Interviewer: What surface of the target does the binder cover?

Designer: The target is ribosomal protein S18 acetylase RimI from Hyphomicrobiales. The site spans helices, a proline-containing loop and nearby strands, mixing hydrophobic patches with charged side chains. The structures and binding outcomes here are all predictions, with no affinity measurements behind them.

Interviewer: The target sequence is: MSEQTRDSDGFDRPDPVISAGDPLPVLPRAAALGLVFRRMRPEADLPFLSRLYASTREDELAPVPWSAEQKAAFLAQQFQAQHSHYMQHMPQADWMIIELGGQPVGRLYLDTRESELRIVDIALMPAQRGQGLGGAILTDVLKLAERGGRGVGIHVEQFNPAMRLYQRLGFVKCGETGVYHLMRWDPPAAAG

The starting minibinder, 63 residues long, is: MRIDFDDDDDDDEAFERFMLAQELLFLLIRIAVELHAGESSDERVDPVDEIIEAYFEYVRRHL

Modelled complex:
Amino acid sequence: MSEQTRDSDGFDRPDPVISAGDPLPVLPRAAALGLVFRRMRPEADLPFLSRLYASTREDELAPVPWSAEQKAAFLAQQFQAQHSHYMQHMPQADWMIIELGGQPVGRLYLDTRESELRIVDIALMPAQRGQGLGGAILTDVLKLAERGGRGVGIHVEQFNPAMRLYQRLGFVKCGETGVYHLMRWDPPAAAG
Amino acid sequence: MRIDFDDDDDDDEAFERFMLAQELLFLLIRIAVELHAGESSDERVDPVDEIIEAYFEYVRRHL
């Protein structure tokens, strides 16, 4: 495992990692594809996380007749609200940055509960999508949950293009809340 | 000993309410854009501005 601080634009400094608790889970299929997982740094990673968030929503704003500056400010504000909410409400989650070649390319947020491993958020930068990386990460998460005797849960936005991947991996819809599909995977029953 | 169990349930509900509100915001923006898809690209999109204003008012009151 390698850790690396990011150079700032001249105004920010590297932060220490925000959690030095339990070891992070081992994700061997993702690792075989070159992915490295590390804990989020509470200040140093915010610029990247803001860009990652924007990359997941900017297509929805593309046809809005705002300046590029207005769109960026709006997305930054929405990222900050989401980030603050995650930190406030899931303090024990594993907040991970996904790296490739020493560069941040995504995030994987996992919250381990009694009977469920909740994928709070998973995202990759656009250049890393559609290449099997998401599938490898998800398969590793399913195996991790199976070893711990847990199912896996995720809330999936109605128009999320990854829906087919979740279904192919065996997630099934178990409910909905507004515009989210509540998706659940359970390990296969063991023969007694 | 006294234990406050309401905080955990309230945190889950508040988290889900915030995430729902944010997703609804983007859905409503998409709808407003689609309703105006045949209009000039130079026109203001007043419905989008109204949706955003209502969203911030909701967040201010409830979150």
């Amino acid at each position: 495992m390698s850790e690396q601080t990011r150079d700032s634009d001249g105004f920010d400094r590297p932060d220490p990692v925000i959690s030095a608790g339990d070891p992070l889970p081992v994700l061997p299929r993702a690792a075989a594809l070159g992915l490295v997982f590390r804990r989020m740094r509470p200040e140093a990673d915010l610029p990247f996380l803001s860009r990652l968030y924007a990359s997941t929503r900017e297509d929805e704003l593309a046809p809005v007749p705002w300046s590029a500056e207005q769109k960026a400010a709006f997305l930054a504000q929405q990222f900050q609200a989401q980030h603050s909410h995650y930190m406030q409400h899931m303090p024990q989650a594993d907040w991970m940055i996904i790296e490739l070649g020493g560069q941040p390319v995504g995030r994987l947020y996992l919250d381990t509960r009694e009977s469920e491993l909740r994928i709070v958020d998973i995202a990759l930068m656009p250049a890393q999508r559609g290449q099997g990386l998401g599938g490898a990460i998800l398969t590793d998460v399913l195996k991790l949950a199976e070893r711990g005797g847990r199912g896996v849960g995720i809330h999936v936005e109605q128009f999320n293009p990854a829906m087919r991947l979740y279904q192919r991996l065996g997630f099934v819809k178990c409910g909905e809340t507004g515009v989210y599909h509540l998706m659940r995977w359970d390990p296969p029953a063991a023969a007694g | 000993m006294r234990i406050d169990f309401d905080d955990d349930d309230d945190d889950d509900e508040a988290f889900e309410r915030f995430m729902l509100a944010q997703e609804l915001l983007f859905l409503l923006i998409r709808i407003a854009v689609e309703l105006h898809a045949g209009e000039s690209s130079d026109e203001r999109v007043d419905p989008v501005d109204e949706i955003i204003e209502a969203y911030f008012e909701y967040v201010r009151r409830h979150l």

What do D12E, E16R and L27R do to the binder?

Designer: They are predicted to strengthen binding. The model cannot place the starting design reliably, but this one settles. In the binder's first helix, E12 forms salt bridges with target R113 and R118, R16 rests against target H155, and R27 hydrogen-bonds to target Q158 and touches V179. Glutamate's extra reach may help, though no single mutation can take credit. This becomes the reference, the best design so far, on which the next is built.

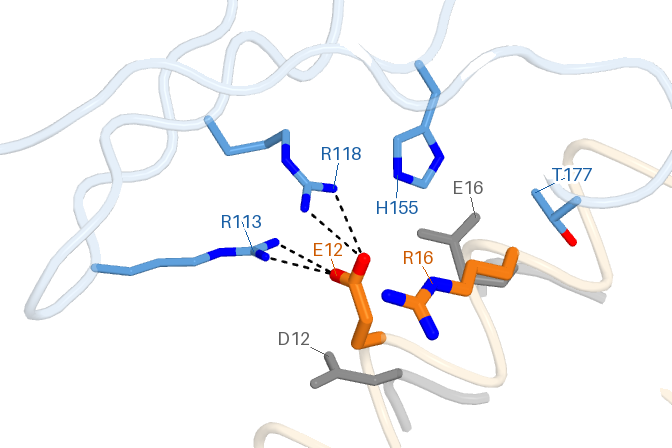
E16R and D12E near target R113, R118, H155 and T177, with old side chains gray, new ones orange and target residues blue. Throughout, dashed lines are the polar contacts of just the one model drawn; some don't hold up in repeat predictions, and the text doesn't count them.

Interviewer: What about E12Q with V48T?

Designer: Predicted binding is weaker, and the placement becomes uncertain. Glutamine lacks the charge that pairs binder E12 with the target arginines, while threonine puts a hydroxyl where V48, in the second helix, meets target W66. Either could matter. The reference stays.

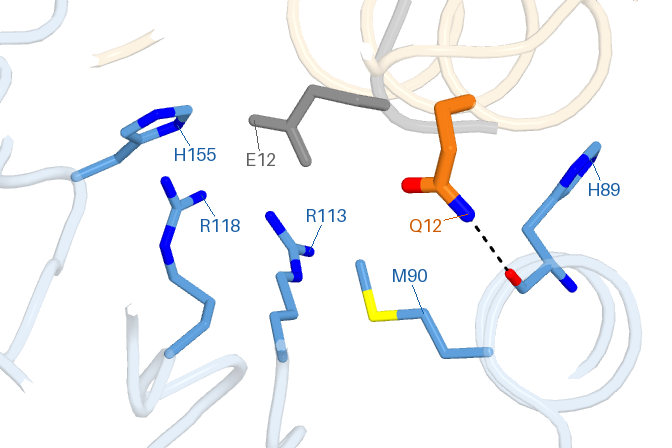
E12Q among target H89, M90, R113, R118 and H155.

Interviewer: And V45I alone?

Designer: It is a better predicted binder and becomes the reference. Both side chains sit against target P65 from the second helix. The contact partner is unchanged, so I can only infer that the extra carbon gives a snugger fit on the proline ring.

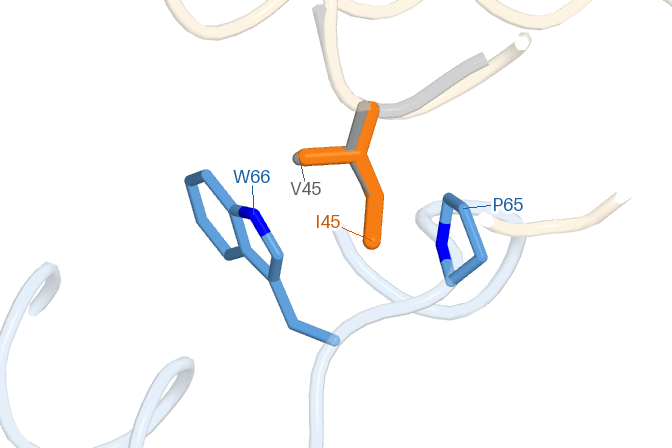
V45I beside target P65 and W66.

Interviewer: How do R16K, M19G and F26V fare?

Designer: That design is far less likely to bind, by the model, and has no dependable pose. In the reference, binder F26 nestles among target R57, E60, L61, F74, L75 and Q78, a space valine probably cannot fill. Glycine removes the side chain touching target Y180 and tends to destabilize helices, and lysine alters the contact with target H155. None is kept.

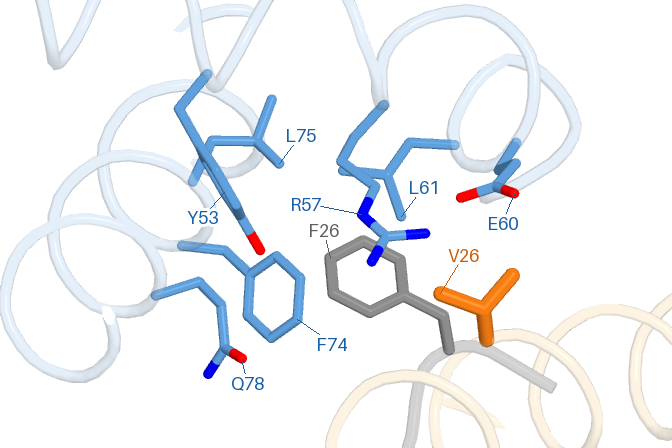
F26V surrounded by target Y53, R57, E60, L61, F74, L75 and Q78.

Interviewer: Next, A14K, F15L and F18Y?

Designer: Together they are predicted to strengthen binding, and all carry forward. Binder K14 stays against target H89, though alanine's backbone hydrogen bond to H85 goes. L15 keeps target Y86 and M90, trading V120 for H85 and H89, while Y18 retains target A81, Q82 and H85. Binder M19 moves from target Y180 to Q82 and Y86, binder E23 also leaves Y180, and binder Q22 gains target Y53. Perhaps the smaller leucine lets the helix seat differently.

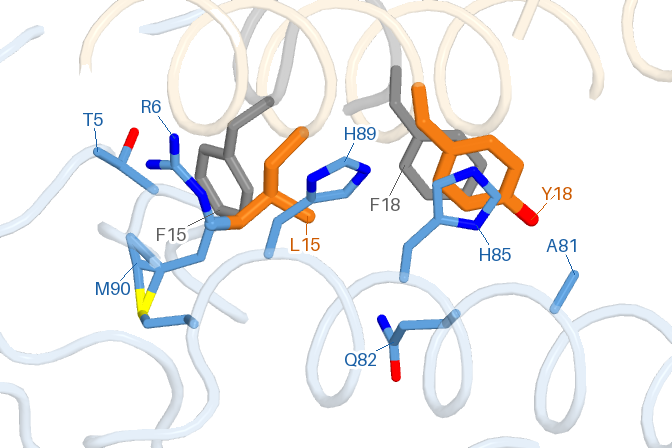
F15L and F18Y with target residues including A81, Q82, H85, H89 and M90.

Interviewer: What happens with R16Y and F26P?

Designer: Predicted binding is much weaker, with no trustworthy placement. Proline removes the binder's well-surrounded ring and probably distorts the helix, since it cannot donate a backbone hydrogen bond. Tyrosine also replaces an arginine that now hydrogen-bonds to target T177. The reference stands.

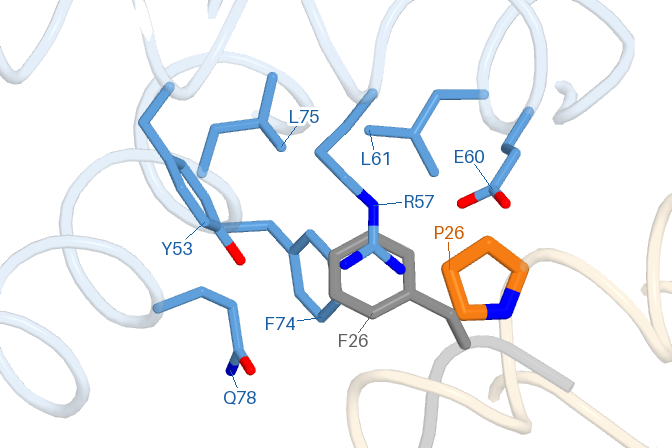
F26P amid target R57, E60, L61, F74, L75 and Q78.

Interviewer: And L15F, M19S and E23W?

Designer: They make a much poorer predicted binder, which the model cannot position, so they are dropped. Phenylalanine at binder position 15 appears in earlier settled designs, so I suspect the others more. Serine is short for M19's contacts with target Q82 and Y86. Tryptophan forfeits E23's salt bridge with target R57, although it also removes a negative charge near target E60 and E157.

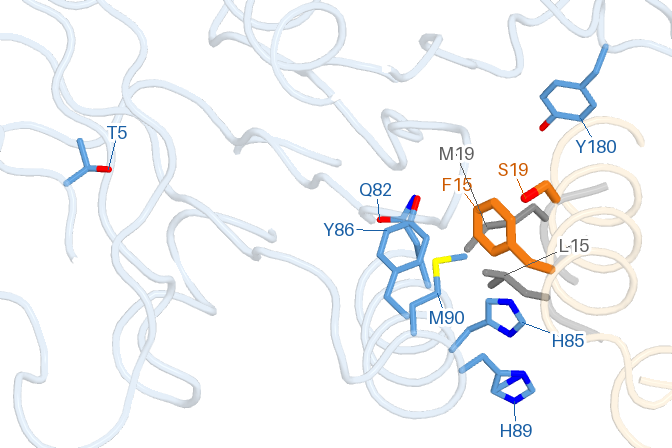
L15F and M19S near target Q82, H85, Y86, H89, M90 and Y180.

Interviewer: What of D11E with K14D?

Designer: The pair is predicted to weaken binding greatly, and is not kept. The contacts don't explain it. Both binder positions still touch target H89, and E11 adds a backbone hydrogen bond there. Binder R44 loses target P65, but other contacts appear, including a salt bridge from binder R30 to target E60. Possibly more negative charge is unwelcome in this already acidic stretch of the binder.

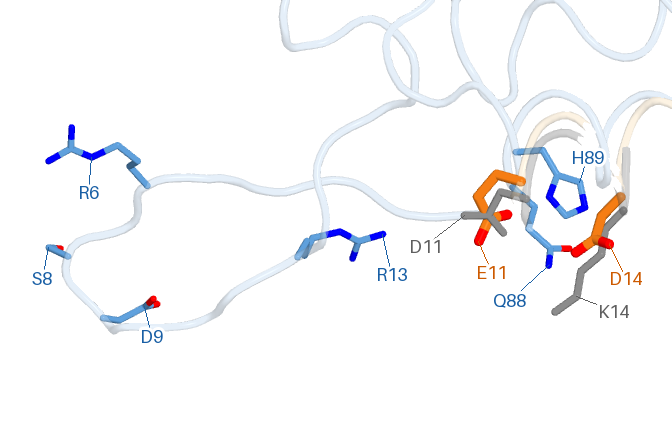
D11E and K14D with target R6, S8, D9, R13, Q88 and H89.

Interviewer: How about E13N, I29Y and R30W?

Designer: By the model, binding is far less likely, and no clear pose emerges. Of the three, only binder I29 has a steady partner in the reference, target F74. Tyrosine may crowd that patch, as might tryptophan next door, but that is conjecture. We keep the reference.

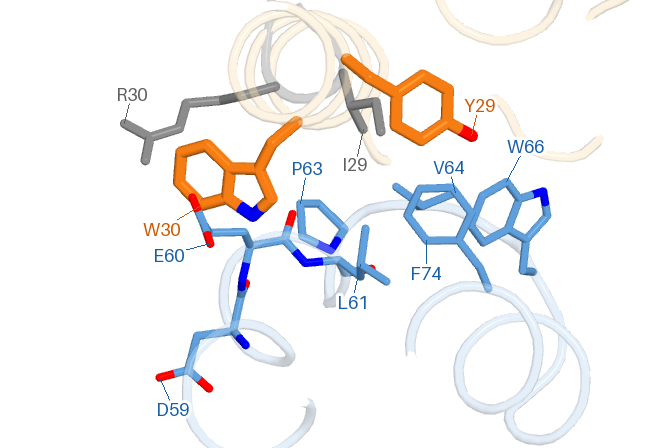
I29Y and R30W, laid onto the reference pose, near target E60, L61, P63, V64, W66 and F74.

Interviewer: Then R27Q and Y55I?

Designer: Predicted binding is far weaker, so neither carries forward here. Locally, binder Q27 looks comfortable, keeping target V179 and adding F159 and a hydrogen bond to Q158. In the second helix, I55 loses tyrosine's faint touch on target Q78. Elsewhere, binder Y18 and E23 gain contacts, while R16, Q22 and R44 lose target T177, Y53 and P65, respectively. The cause is unclear.

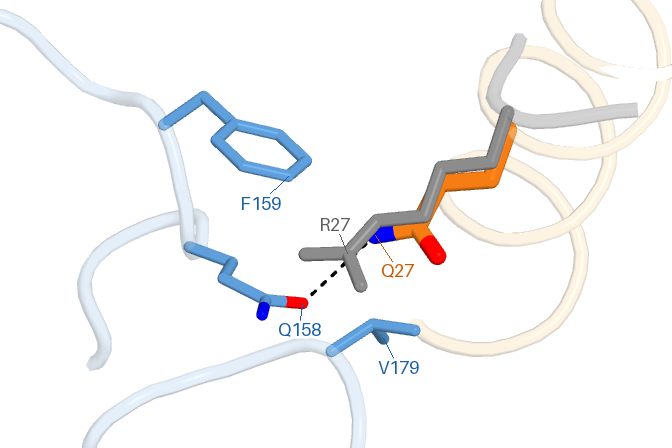
R27Q beside target Q158, F159 and V179.

Interviewer: What do L20F and R30I give?

Designer: A far poorer predicted binder, without a reliable pose. Binder L20 lies against target V179, where a rigid ring may fit badly. Binder R30 has no steady partner, but isoleucine could be a poor match for its polar surroundings. Both mutations are set aside.

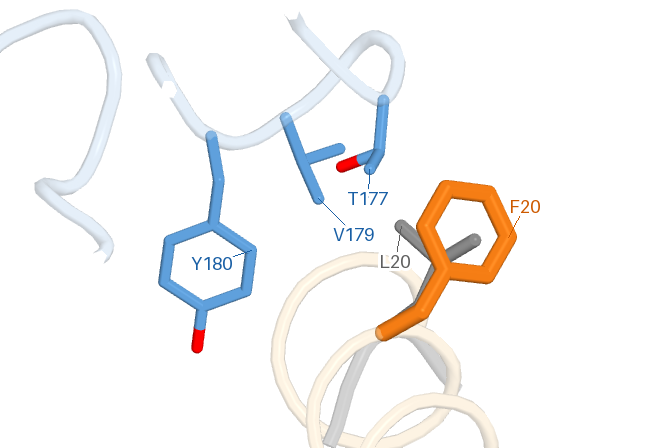
L20F near target T177, V179 and Y180.

Interviewer: And E13R with Y18R?

Designer: They are predicted to weaken binding sharply, leaving the reference in place. Binder position 13 has no steady contact either way. R18 hydrogen-bonds to target H85 but gives up tyrosine's packing on A81 and Q82. The pose shifts, with binder R16 and Q22 losing target T177 and Y53, and binder E23 gaining target Y180. A flat ring probably covers this target helix better.

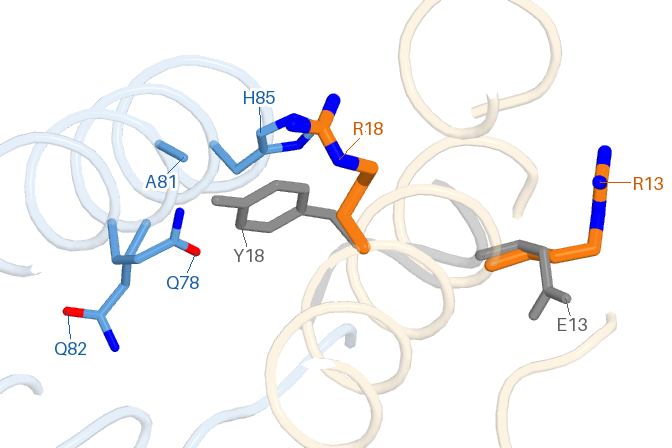
Y18R and E13R with target Q78, A81, Q82 and H85.

Interviewer: What about R2K, L20I, R30Q and S41D?

Designer: This design is more likely to bind, by the model, and becomes the reference. Binder I20 touches target T177 and Y180 as well as V179. Q30 gains target E60, D41 sits more firmly on target P65, and K2, in a loop, still has no steady partner. Binder M19 and E23 regain target Y180 and binder L24 meets target V179, though R16 and Q22 lose their T177 and Y53 contacts. Isoleucine's branched shape may suit this patch, but four mutations share the result.

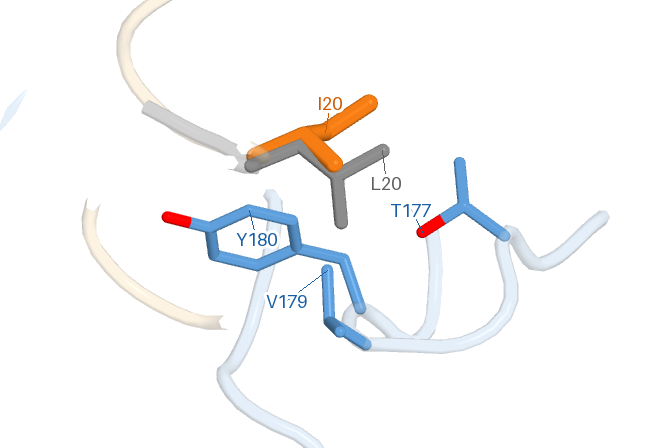
L20I against target T177, V179 and Y180.

Interviewer: And R27Q paired with Y55H?

Designer: Predicted binding is stronger, and both are kept. Binder Q27 gives up arginine's hydrogen bonds to target Q158 and the G178 backbone, only grazing Q158, F159 and V179. H55 brushes target Q78 as tyrosine does, and binder M19 gains a backbone hydrogen bond to target Y180. These contacts hardly explain the gain. R27Q also appears in a much poorer predicted binder, so position 55 or the intervening mutations may make the difference.

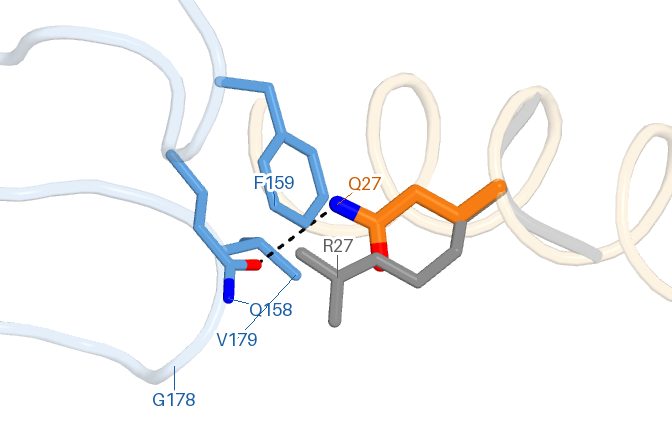
R27Q near target Q158, F159, G178 and V179.

Interviewer: How do L24Y, F26N, Q27I and R44F fare?

Designer: They leave the design much less likely to bind, by the model, and its placement is unresolved. Asparagine puts a small polar group in binder F26's largely hydrophobic niche, my main suspect. The others alter binder contacts at target V179 and P65 and may contribute. None is kept.

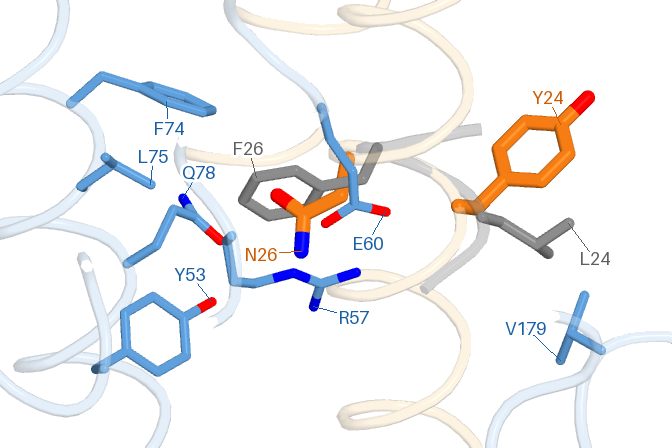
F26N and L24Y, laid onto the reference pose, near target R57, E60, F74, L75, Q78 and V179.

Interviewer: Which design is best overall?

Designer: The one that adds R27Q and Y55H. It is a far better predicted binder than the start, with a confidently modelled interface.

Its sequence is: MKIDFDDDDDDEEKLRRYMIAQELLFQLIQIAVELHAGESDDERIDPVDEIIEAHFEYVRRHL

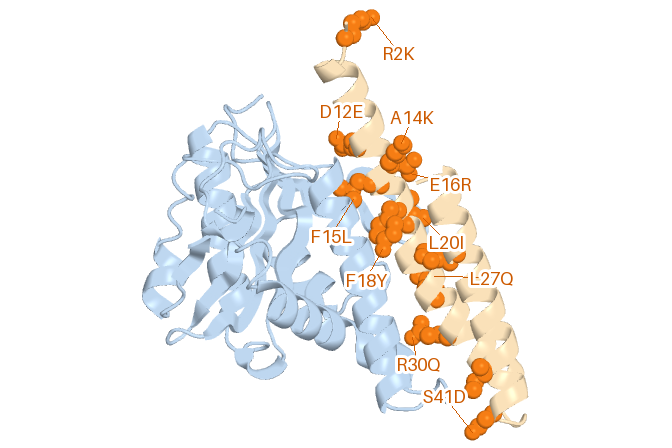
The whole final complex, with the target pale blue, the binder pale orange and side chains that differ from the start as orange spheres.

Interviewer: So what does this target want from a binder?

Designer: The predictions favor a long helix with F26 set among target L61, F74 and L75, and aliphatic L25 and I29 on F74. They favor leucine at binder position 15 and an aromatic ring at 18 along target A81 to M90, and methionine at 19 and isoleucine at 20 around target Y180. The second helix supplies hydrophobic I45, V48 and I52 against the target's P65 and W66 loop. Among polar contacts, binder E12 and E23 pair with target R113 and R57, D11 hydrogen-bonds to target H89, and Q22 to target Y53 and Q78.

The predictions disfavor designs that shrink binder position 19 or 26, put proline in the helix, place rings at 20 or 29, or strip the charge from 12 or 23. Those warnings all come from combined mutations, so they are inferences. Only V45I is isolated, and it favors a slightly larger hydrophobic side chain against target P65.